# Engineering a nanobody against a Winogradskyella host-attachment protein

The starting design was a 120-residue nanobody modelled with its CDR2 and CDR3 loops against the Winogradskyella "protein required for attachment to host cells". All structures and binding effects described here were computed, not measured.

Target sequence: MKNIGIWIDKEKAHILSVTAESVDMITIKSQEDESTFQMMGRPGGATEIIKDRKVLERQKQKTKQFFNDVISNIGEEIKGLIILGPSQMIQQFAKVIKQDYKNLDKKVREVVKSQKMTDNQLKAFVKEFYMPKQ

Starting nanobody: QLQLVESGGGLVQPGGSLRLSCEASGFPIHGYRMAWYRQAPGKQRELVAFIILSVLIEYADSVKGRFTISRDNAKNTVYLQMNSLRPEDTAIYYCAKSPLSSIYPTKIYWGKGTPVTVSS

Predicted structure:
Amino acid sequence: MKNIGIWIDKEKAHILSVTAESVDMITIKSQEDESTFQMMGRPGGATEIIKDRKVLERQKQKTKQFFNDVISNIGEEIKGLIILGPSQMIQQFAKVIKQDYKNLDKKVREVVKSQKMTDNQLKAFVKEFYMPKQ
Amino acid sequence: QLQLVESGGGLVQPGGSLRLSCEASGFPIHGYRMAWYRQAPGKQRELVAFIILSVLIEYADSVKGRFTISRDNAKNTVYLQMNSLRPEDTAIYYCAKSPLSSIYPTKIYWGKGTPVTVSS
Repeated sequence: MKNIGIWIDKEKAHILSVTAESVDMITIKSQEDESTFQMMGRPGGATEIIKDRKVLERQKQKTKQFFNDVISNIGEEIKGLIILGPSQMIQQFAKVIKQDYKNLDKKVREVVKSQKMTDNQLKAFVKEFYMPKQ
Repeated sequence: QLQLVESGGGLVQPGGSLRLSCEASGFPIHGYRMAWYRQAPGKQRELVAFIILSVLIEYADSVKGRFTISRDNAKNTVYLQMNSLRPEDTAIYYCAKSPLSSIYPTKIYWGKGTPVTVSS
């Protein structure tokens, strides 16, 4: 069974797998559709309001699909999970896990807001969390 | 019995420095989000800085570059080094303990506070 750390933001997720001796990281990019924002920028009154609601709903579905893709890449036999990232993304991600992935939700240990971390800072944080120094 | 005891506040001239201490008892600080907040008269309490483990440290924009949060696990103490103090830093400063998770309304355990006045 593996201990897992996930950094998740609008552009990507880092999945960190912690073993006794190492932290391995893979990265999954978000595939958000930029063409939807261009439709929002067009002139027009009521049509823009209607498109704004459709744009938000499409982004919501794309974000949920991204979360499902990230979770499918965590693998099997998870001992513990911590989630890090910007406040809105970690709230949305944790909500999807609680709603749609109840067995995984039982493994979630901490959901930590963080603005930005370098890859090395993230690895160090996840390592220190699971393997505290003496 | 859980306890947070702040010290190091006082009167200081603009441009001066102070070092606040928050000694915790009844729990190990490294297991929690430890923070400094401040509250000026007539204003809401605001986050100044927090520290999680040894790596995750964040500051309010208004104090970046002037304040440094740190901790000493052996003394179970969190510090706030405040340099280049300004009159707008005048407030009561509170040490705070909260869980590491931050996605739900968090029960924050507050210290009693230590007053800081920056005045010529």

Residues are numbered sequentially along each chain, not by an antibody scheme. In CDR2, Ile52, Leu53, Val55 and Leu56 gathered around Phe125 on a target helix. Ser54 hydrogen-bonded to target Glu128, which also formed a salt bridge with framework Arg71. In CDR3, Leu100 through Ile103 lay along the target strand running from Glu110 to Lys113. Each step mutated the best design so far, called the parent sequence.

## Step 1: Positions 54 and 58

Tyrosine in place of Ser54 and arginine in place of Glu58 were examined first. Predicted binding was greatly diminished.

Ser54 had hydrogen-bonded to target Glu128, and Glu58 had rested against target Gln115. The variant could not be placed reliably, so the effects of added bulk and reversed charge remained unresolved.

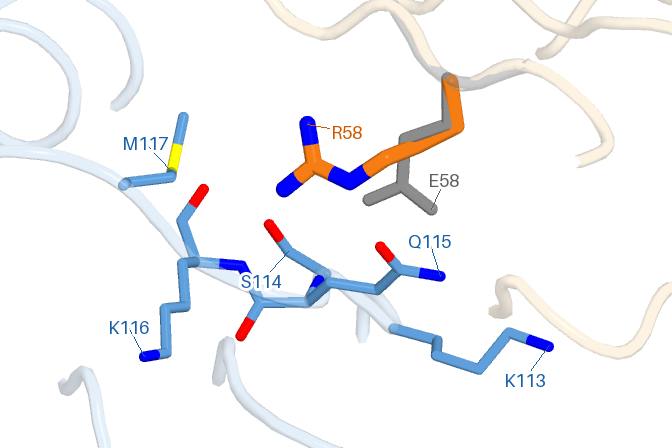
Arginine (orange) in place of Glu58 (gray), overlaid on the parent pose near target Lys113 through Met117 (blue). The close-ups each come from a single predicted structure, whose polar contacts are dashed; only those that persist from model to model count as bonds in the text.

## Step 2: Positions 102 and 103

In a word, the prediction for histidine in place of Ser102 and tyrosine in place of Ile103 was "worse".

His102 kept the backbone hydrogen bond with target Val111 but exchanged serine's bond to the target Lys113 backbone for packing. Tyr103 still touched target Val111, but left Ile90 and Gln91 for Ala94 and Lys98, farther along that target helix. The new contacts apparently did not repay the losses.

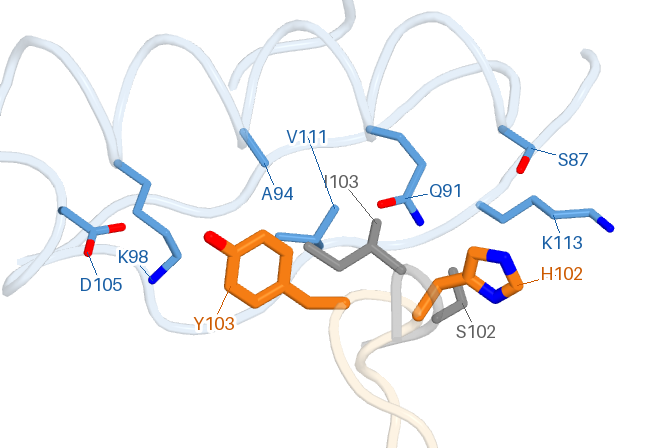
Histidine in place of Ser102 and tyrosine in place of Ile103, with target Ala94, Lys98, Val111 and Lys113.

## Step 3: Positions 53 and 55

Engineered into the parent sequence, lysine in place of Leu53 and leucine in place of Val55 sharply loosened predicted binding.

Leu53 had nestled against target Phe125, Glu128 and Phe129, and Val55 against target Gln121, Ala124 and Phe125. No dependable complex emerged. Burying lysine's charge beside aromatic rings may have been costly, although the larger residue at 55 could also have interfered.

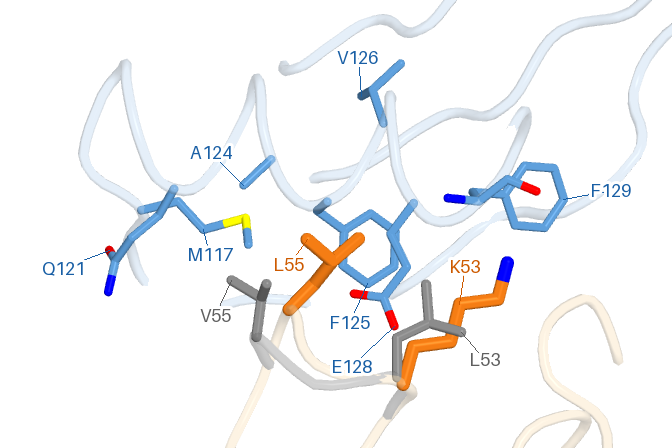
Lysine in place of Leu53 and leucine in place of Val55, overlaid on the parent pose near target Ala124, Phe125 and Phe129.

## Step 4: Positions 55, 58, 100 and 103

The form with asparagine in place of each of Val55, Glu58 and Leu100, and phenylalanine in place of Ile103, was predicted to perform far worse than the parent sequence.

Its binding geometry was uncertain. Val55 and Leu100 had covered parts of target Phe125 and Phe129, respectively, and polar amides probably suited those rings poorly, but no mutation was tested alone.

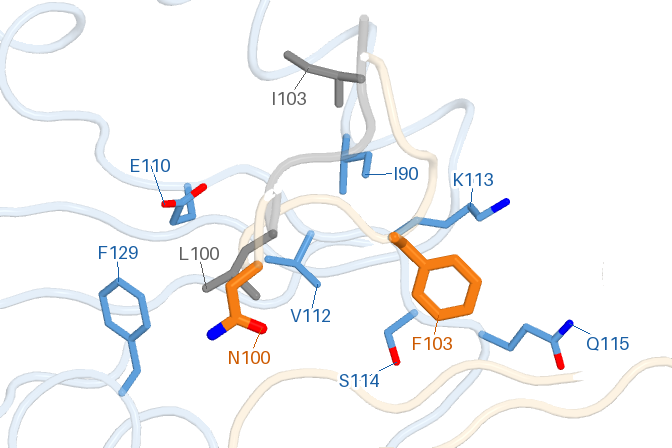
Asparagine in place of Leu100 and phenylalanine in place of Ile103, overlaid on the parent pose near target Ile90, Glu110 and Phe129.

## Step 5: Positions 58, 100 and 101

Putting arginine in place of Glu58, phenylalanine in place of Leu100 and aspartate in place of Ser101 hurt predicted binding severely.

Ser101 had hydrogen-bonded to target Glu110 and the Val111 backbone. Aspartate would bring a negative charge beside that glutamate, making repulsion plausible, though no trustworthy pose was available to support this.

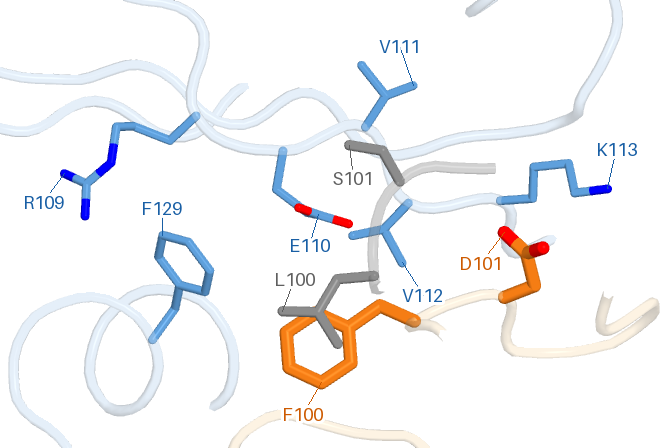
Phenylalanine in place of Leu100 and aspartate in place of Ser101, with target Glu110, Val111 and Phe129.

## Step 6: Positions 56, 58, 102 and 103

The complex bearing serine in place of Leu56, histidine in place of Glu58, threonine in place of Ser102 and valine in place of Ile103 was expected to be much looser than that of the parent sequence.

Leu56 had packed against target Ser114 and Phe125, and Ile103 against target Ile90, Gln91 and Val111. Shortening both may have stripped nonpolar contact from the two loops at once. The new contacts could not be assigned.

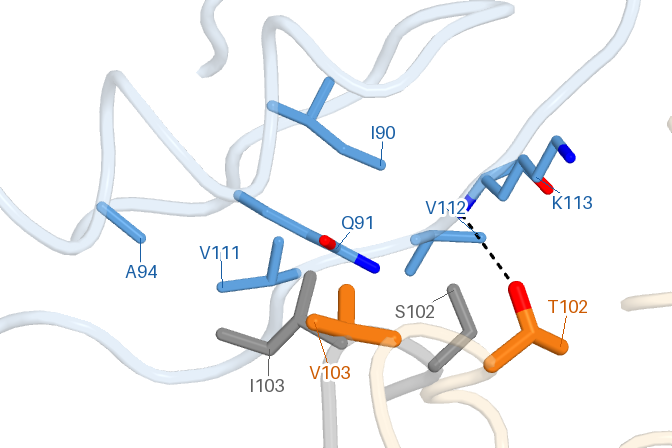
Threonine in place of Ser102 and valine in place of Ile103, with target Ile90, Gln91 and Val111.

## Step 7: Positions 31, 56, 101 and 102

This step examined arginine in place of Gly31, tyrosine in place of both Leu56 and Ser102, and asparagine in place of Ser101. Predicted binding was enhanced, and the variant became the parent sequence.

Tyr56 retained leucine's contacts, reached target Met117 and hydrogen-bonded to the target Gln115 backbone. Tyr102 kept the backbone pairing with target Val111 and, although serine's other hydrogen bond disappeared, spread across target Ser87, Ile90, Gln91 and Lys113.

Asn101 retained only its backbone bond to target Glu110, Val55 lost touch with target Gln121, and Arg31 found no steady partner. The broad tyrosine rings probably outweighed these losses, but the gain belonged to the whole set.

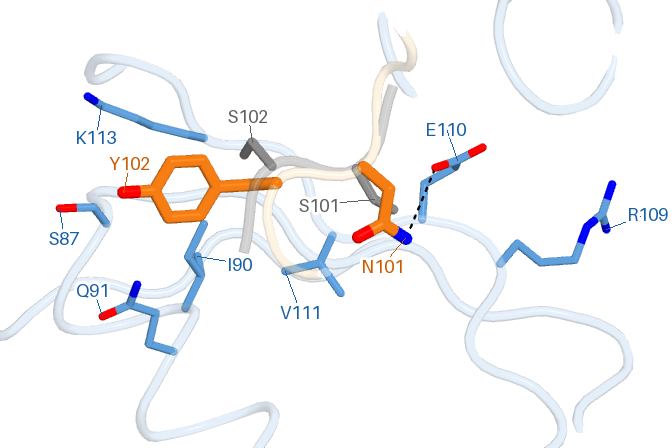
Asparagine in place of Ser101 and tyrosine in place of Ser102, with target Ser87, Ile90, Gln91, Glu110 and Lys113.

## Step 8: Positions 30, 53 and 55

For tyrosine in place of each of His30, Leu53 and Val55, the computed verdict was "much worse".

His30 had only grazed target Pro132, whereas Leu53 and Val55 had sat directly against the target's Phe125 helix. There may have been too little room there for two rings, although the variant's placement was too uncertain to tell.

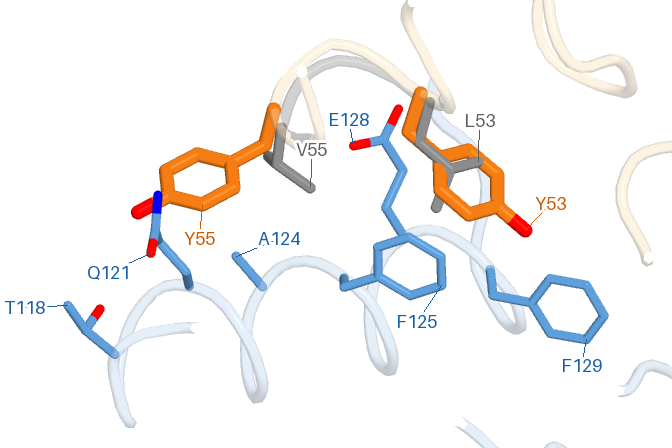
Tyrosine in place of Leu53 and Val55, overlaid on the parent pose near target Ala124, Phe125, Glu128 and Phe129.

## Step 9: Positions 28 and 100

Introduced into the parent sequence, threonine in place of Pro28 and methionine in place of Leu100 tightened predicted binding. Both were carried forward.

Met100 preserved leucine's contacts with target Glu110 and Phe129 and added Val112, suggesting that a longer, flexible chain fitted this patch better. Thr28 merely brushed target Lys133, where proline had made no lasting contact, but nearby Arg31 now hydrogen-bonded to the backbones of target Phe129 and Met131. Removing proline may have let CDR1 adjust, so either mutation could have contributed.

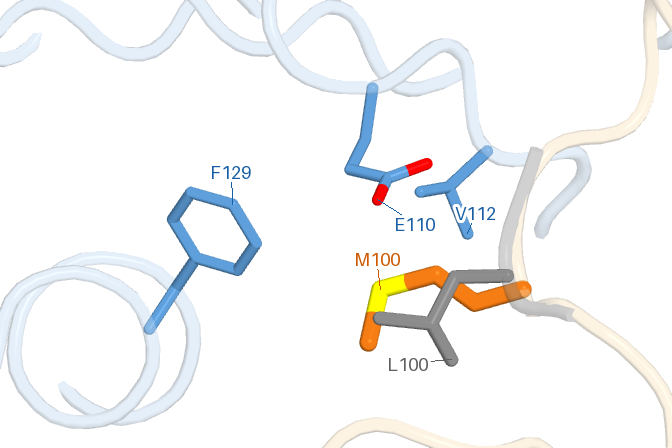
Methionine in place of Leu100, with target Glu110, Val112 and Phe129.

## Step 10: Positions 56 and 103

The form with phenylalanine in place of Tyr56 and alanine in place of Ile103 performed far worse than the parent sequence in the prediction.

No convincing pose was found. Phenylalanine lacked the hydroxyl that presumably bonded to the target Gln115 backbone, while alanine removed most of the side chain that had met target Gln91 and Val111. Either loss might have mattered.

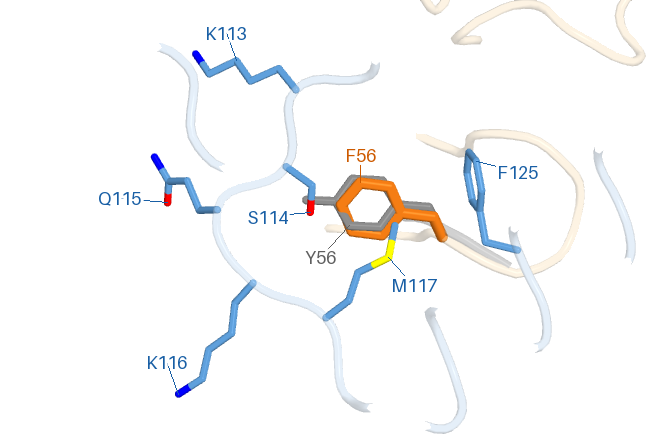
Phenylalanine in place of Tyr56, with target Ser114, Gln115, Met117 and Phe125.

## Step 11: Positions 28, 53, 56 and 102

Putting serine in place of Thr28, proline in place of Leu53, histidine in place of Tyr56 and arginine in place of Tyr102 badly hurt modelled binding.

The mutations altered two residues touching target Phe125 and removed the ring lying against target Ile90. Proline could also have distorted CDR2. Without a reliable structure, these explanations could not be separated.

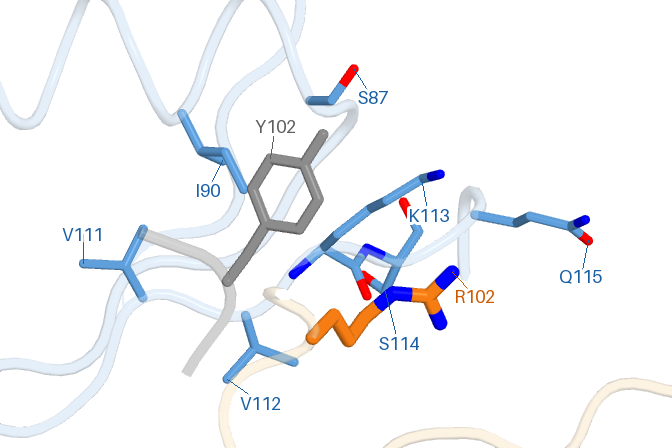
Arginine in place of Tyr102, overlaid on the parent pose near target Ser87, Ile90 and Lys113.

## Step 12: Positions 29, 30 and 99

The complex bearing phenylalanine in place of Ile29, arginine in place of His30 and serine in place of Pro99 was predicted to be tighter. This variant became the parent sequence.

Positions 29 and 99 made no persistent target contact before or after. His30 had by now settled against target Glu128, whereas Arg30 only skimmed target Glu128, Met131 and Gln134. Arg31 lost its bond to target Met131, and Arg71 its salt bridge. The contacts therefore did not explain the gain.

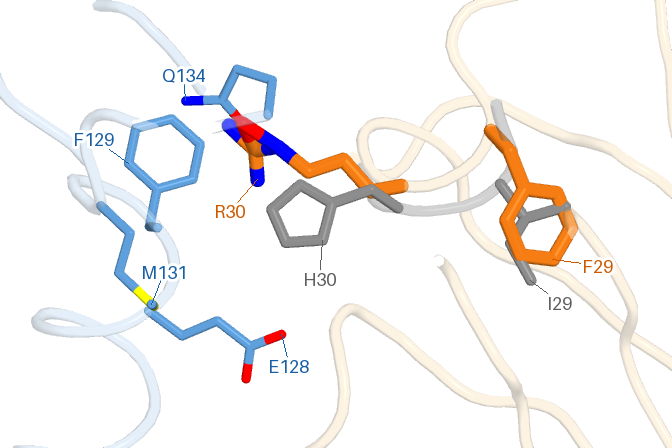
Phenylalanine in place of Ile29 and arginine in place of His30, with target Glu128, Phe129, Met131 and Gln134.

## Step 13: Positions 58 and 101

Asparagine in place of Glu58 and aspartate in place of Asn101 were examined together. Predicted binding fell steeply.

Glu58 had leaned on target Gln115, while Asn101 had packed against and hydrogen-bonded to target Glu110. Aspartate, similar in size, replaced a hydrogen-bond donor with a negative charge. As in step 5, repulsion was plausible, but the pose was unresolved and position 58 had also changed.

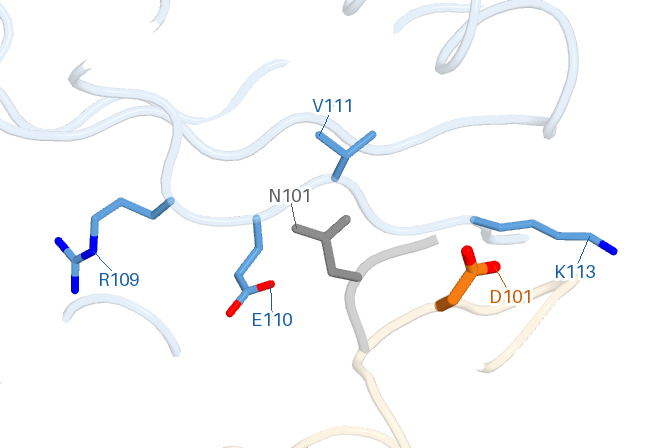
Aspartate in place of Asn101, overlaid on the parent pose near target Arg109, Glu110 and Val111.

## Step 14: Positions 56 and 100

Summed up briefly, the prediction for isoleucine in place of Tyr56 and valine in place of Met100 was "far worse".

Ile56 still touched target Met117 and Phe125 but lost Ser114 and the Gln115 hydrogen bond. Val100 kept target Glu110 and Val112 but no longer reached Phe129. Glu58 also parted from target Gln115, although Val55 regained target Gln121. The shorter, beta-branched side chains seemed unable to span their sites.

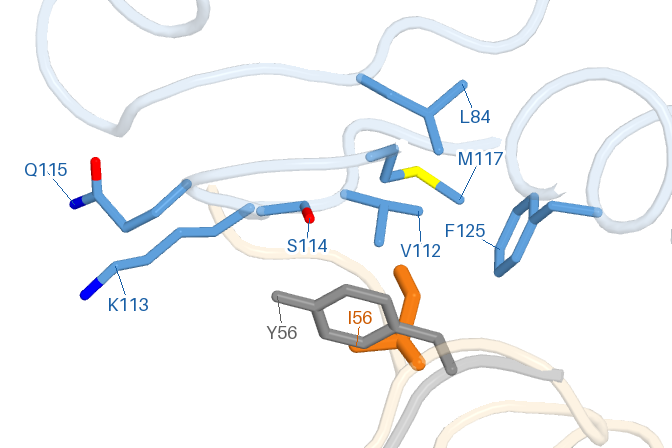
Isoleucine in place of Tyr56, with target Ser114, Gln115, Met117 and Phe125.

## Step 15: Positions 30, 100, 101 and 102

Built into the parent sequence, histidine in place of Arg30, leucine in place of Met100 and serine in place of both Asn101 and Tyr102 greatly loosened predicted binding.

All four restored starting residues. His30 only grazed target Gln134, Leu100 lost target Val112, and Ser101 held target Glu110 through a backbone bond alone. Ser102 bonded to and packed along the target strand but gave up Ser87, Ile90 and Gln91 on the target helix. This supported the value of the larger side chains without isolating any one.

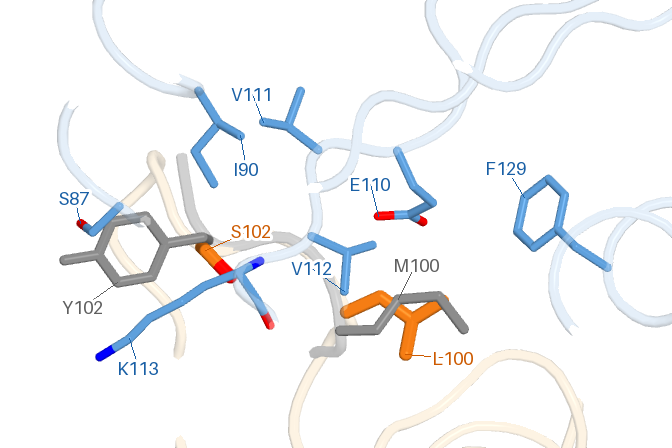
Leucine in place of Met100 and serine in place of Tyr102, with target Ser87, Ile90, Val112 and Phe129.

## What the target wants from a binder

The best design came from step 12, retained the mutations of steps 7 and 9, and was predicted to bind far better than the start, with a confidently modelled interface.

Final nanobody: QLQLVESGGGLVQPGGSLRLSCEASGFTFRRYRMAWYRQAPGKQRELVAFIILSVYIEYADSVKGRFTISRDNAKNTVYLQMNSLRPEDTAIYYCAKSSMNYIYPTKIYWGKGTPVTVSS

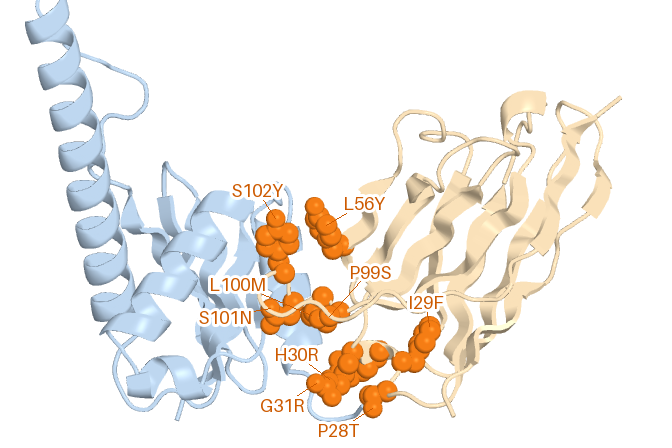
The final complex, with the target pale blue, the binder pale orange and side chains that differ from the start as orange spheres.

In CDR2, the predictions favored aliphatic residues at 52, 53 and 55 around target Phe125, with serine at 54 bonding to target Glu128. Tyrosine at 56 combined packing with a hydrogen bond to the target Gln115 backbone. Every variant replacing Glu58 fared poorly, though always alongside other mutations.

In CDR3, they favored methionine at 100 spanning target Val112 and Phe129, and a neutral hydrogen-bonding residue at 101 beside target Glu110. Tyrosine at 102 linked the target's strand and helix while preserving backbone pairing with Val111, and isoleucine at 103 packed alongside it.

The predictions argued against charge, proline or large rings at 53, polar or larger residues at 55, aspartate at 101, and shorter side chains at 56, 100, 102 and 103. Because mutations always came in groups, each of these preferences remained an inference.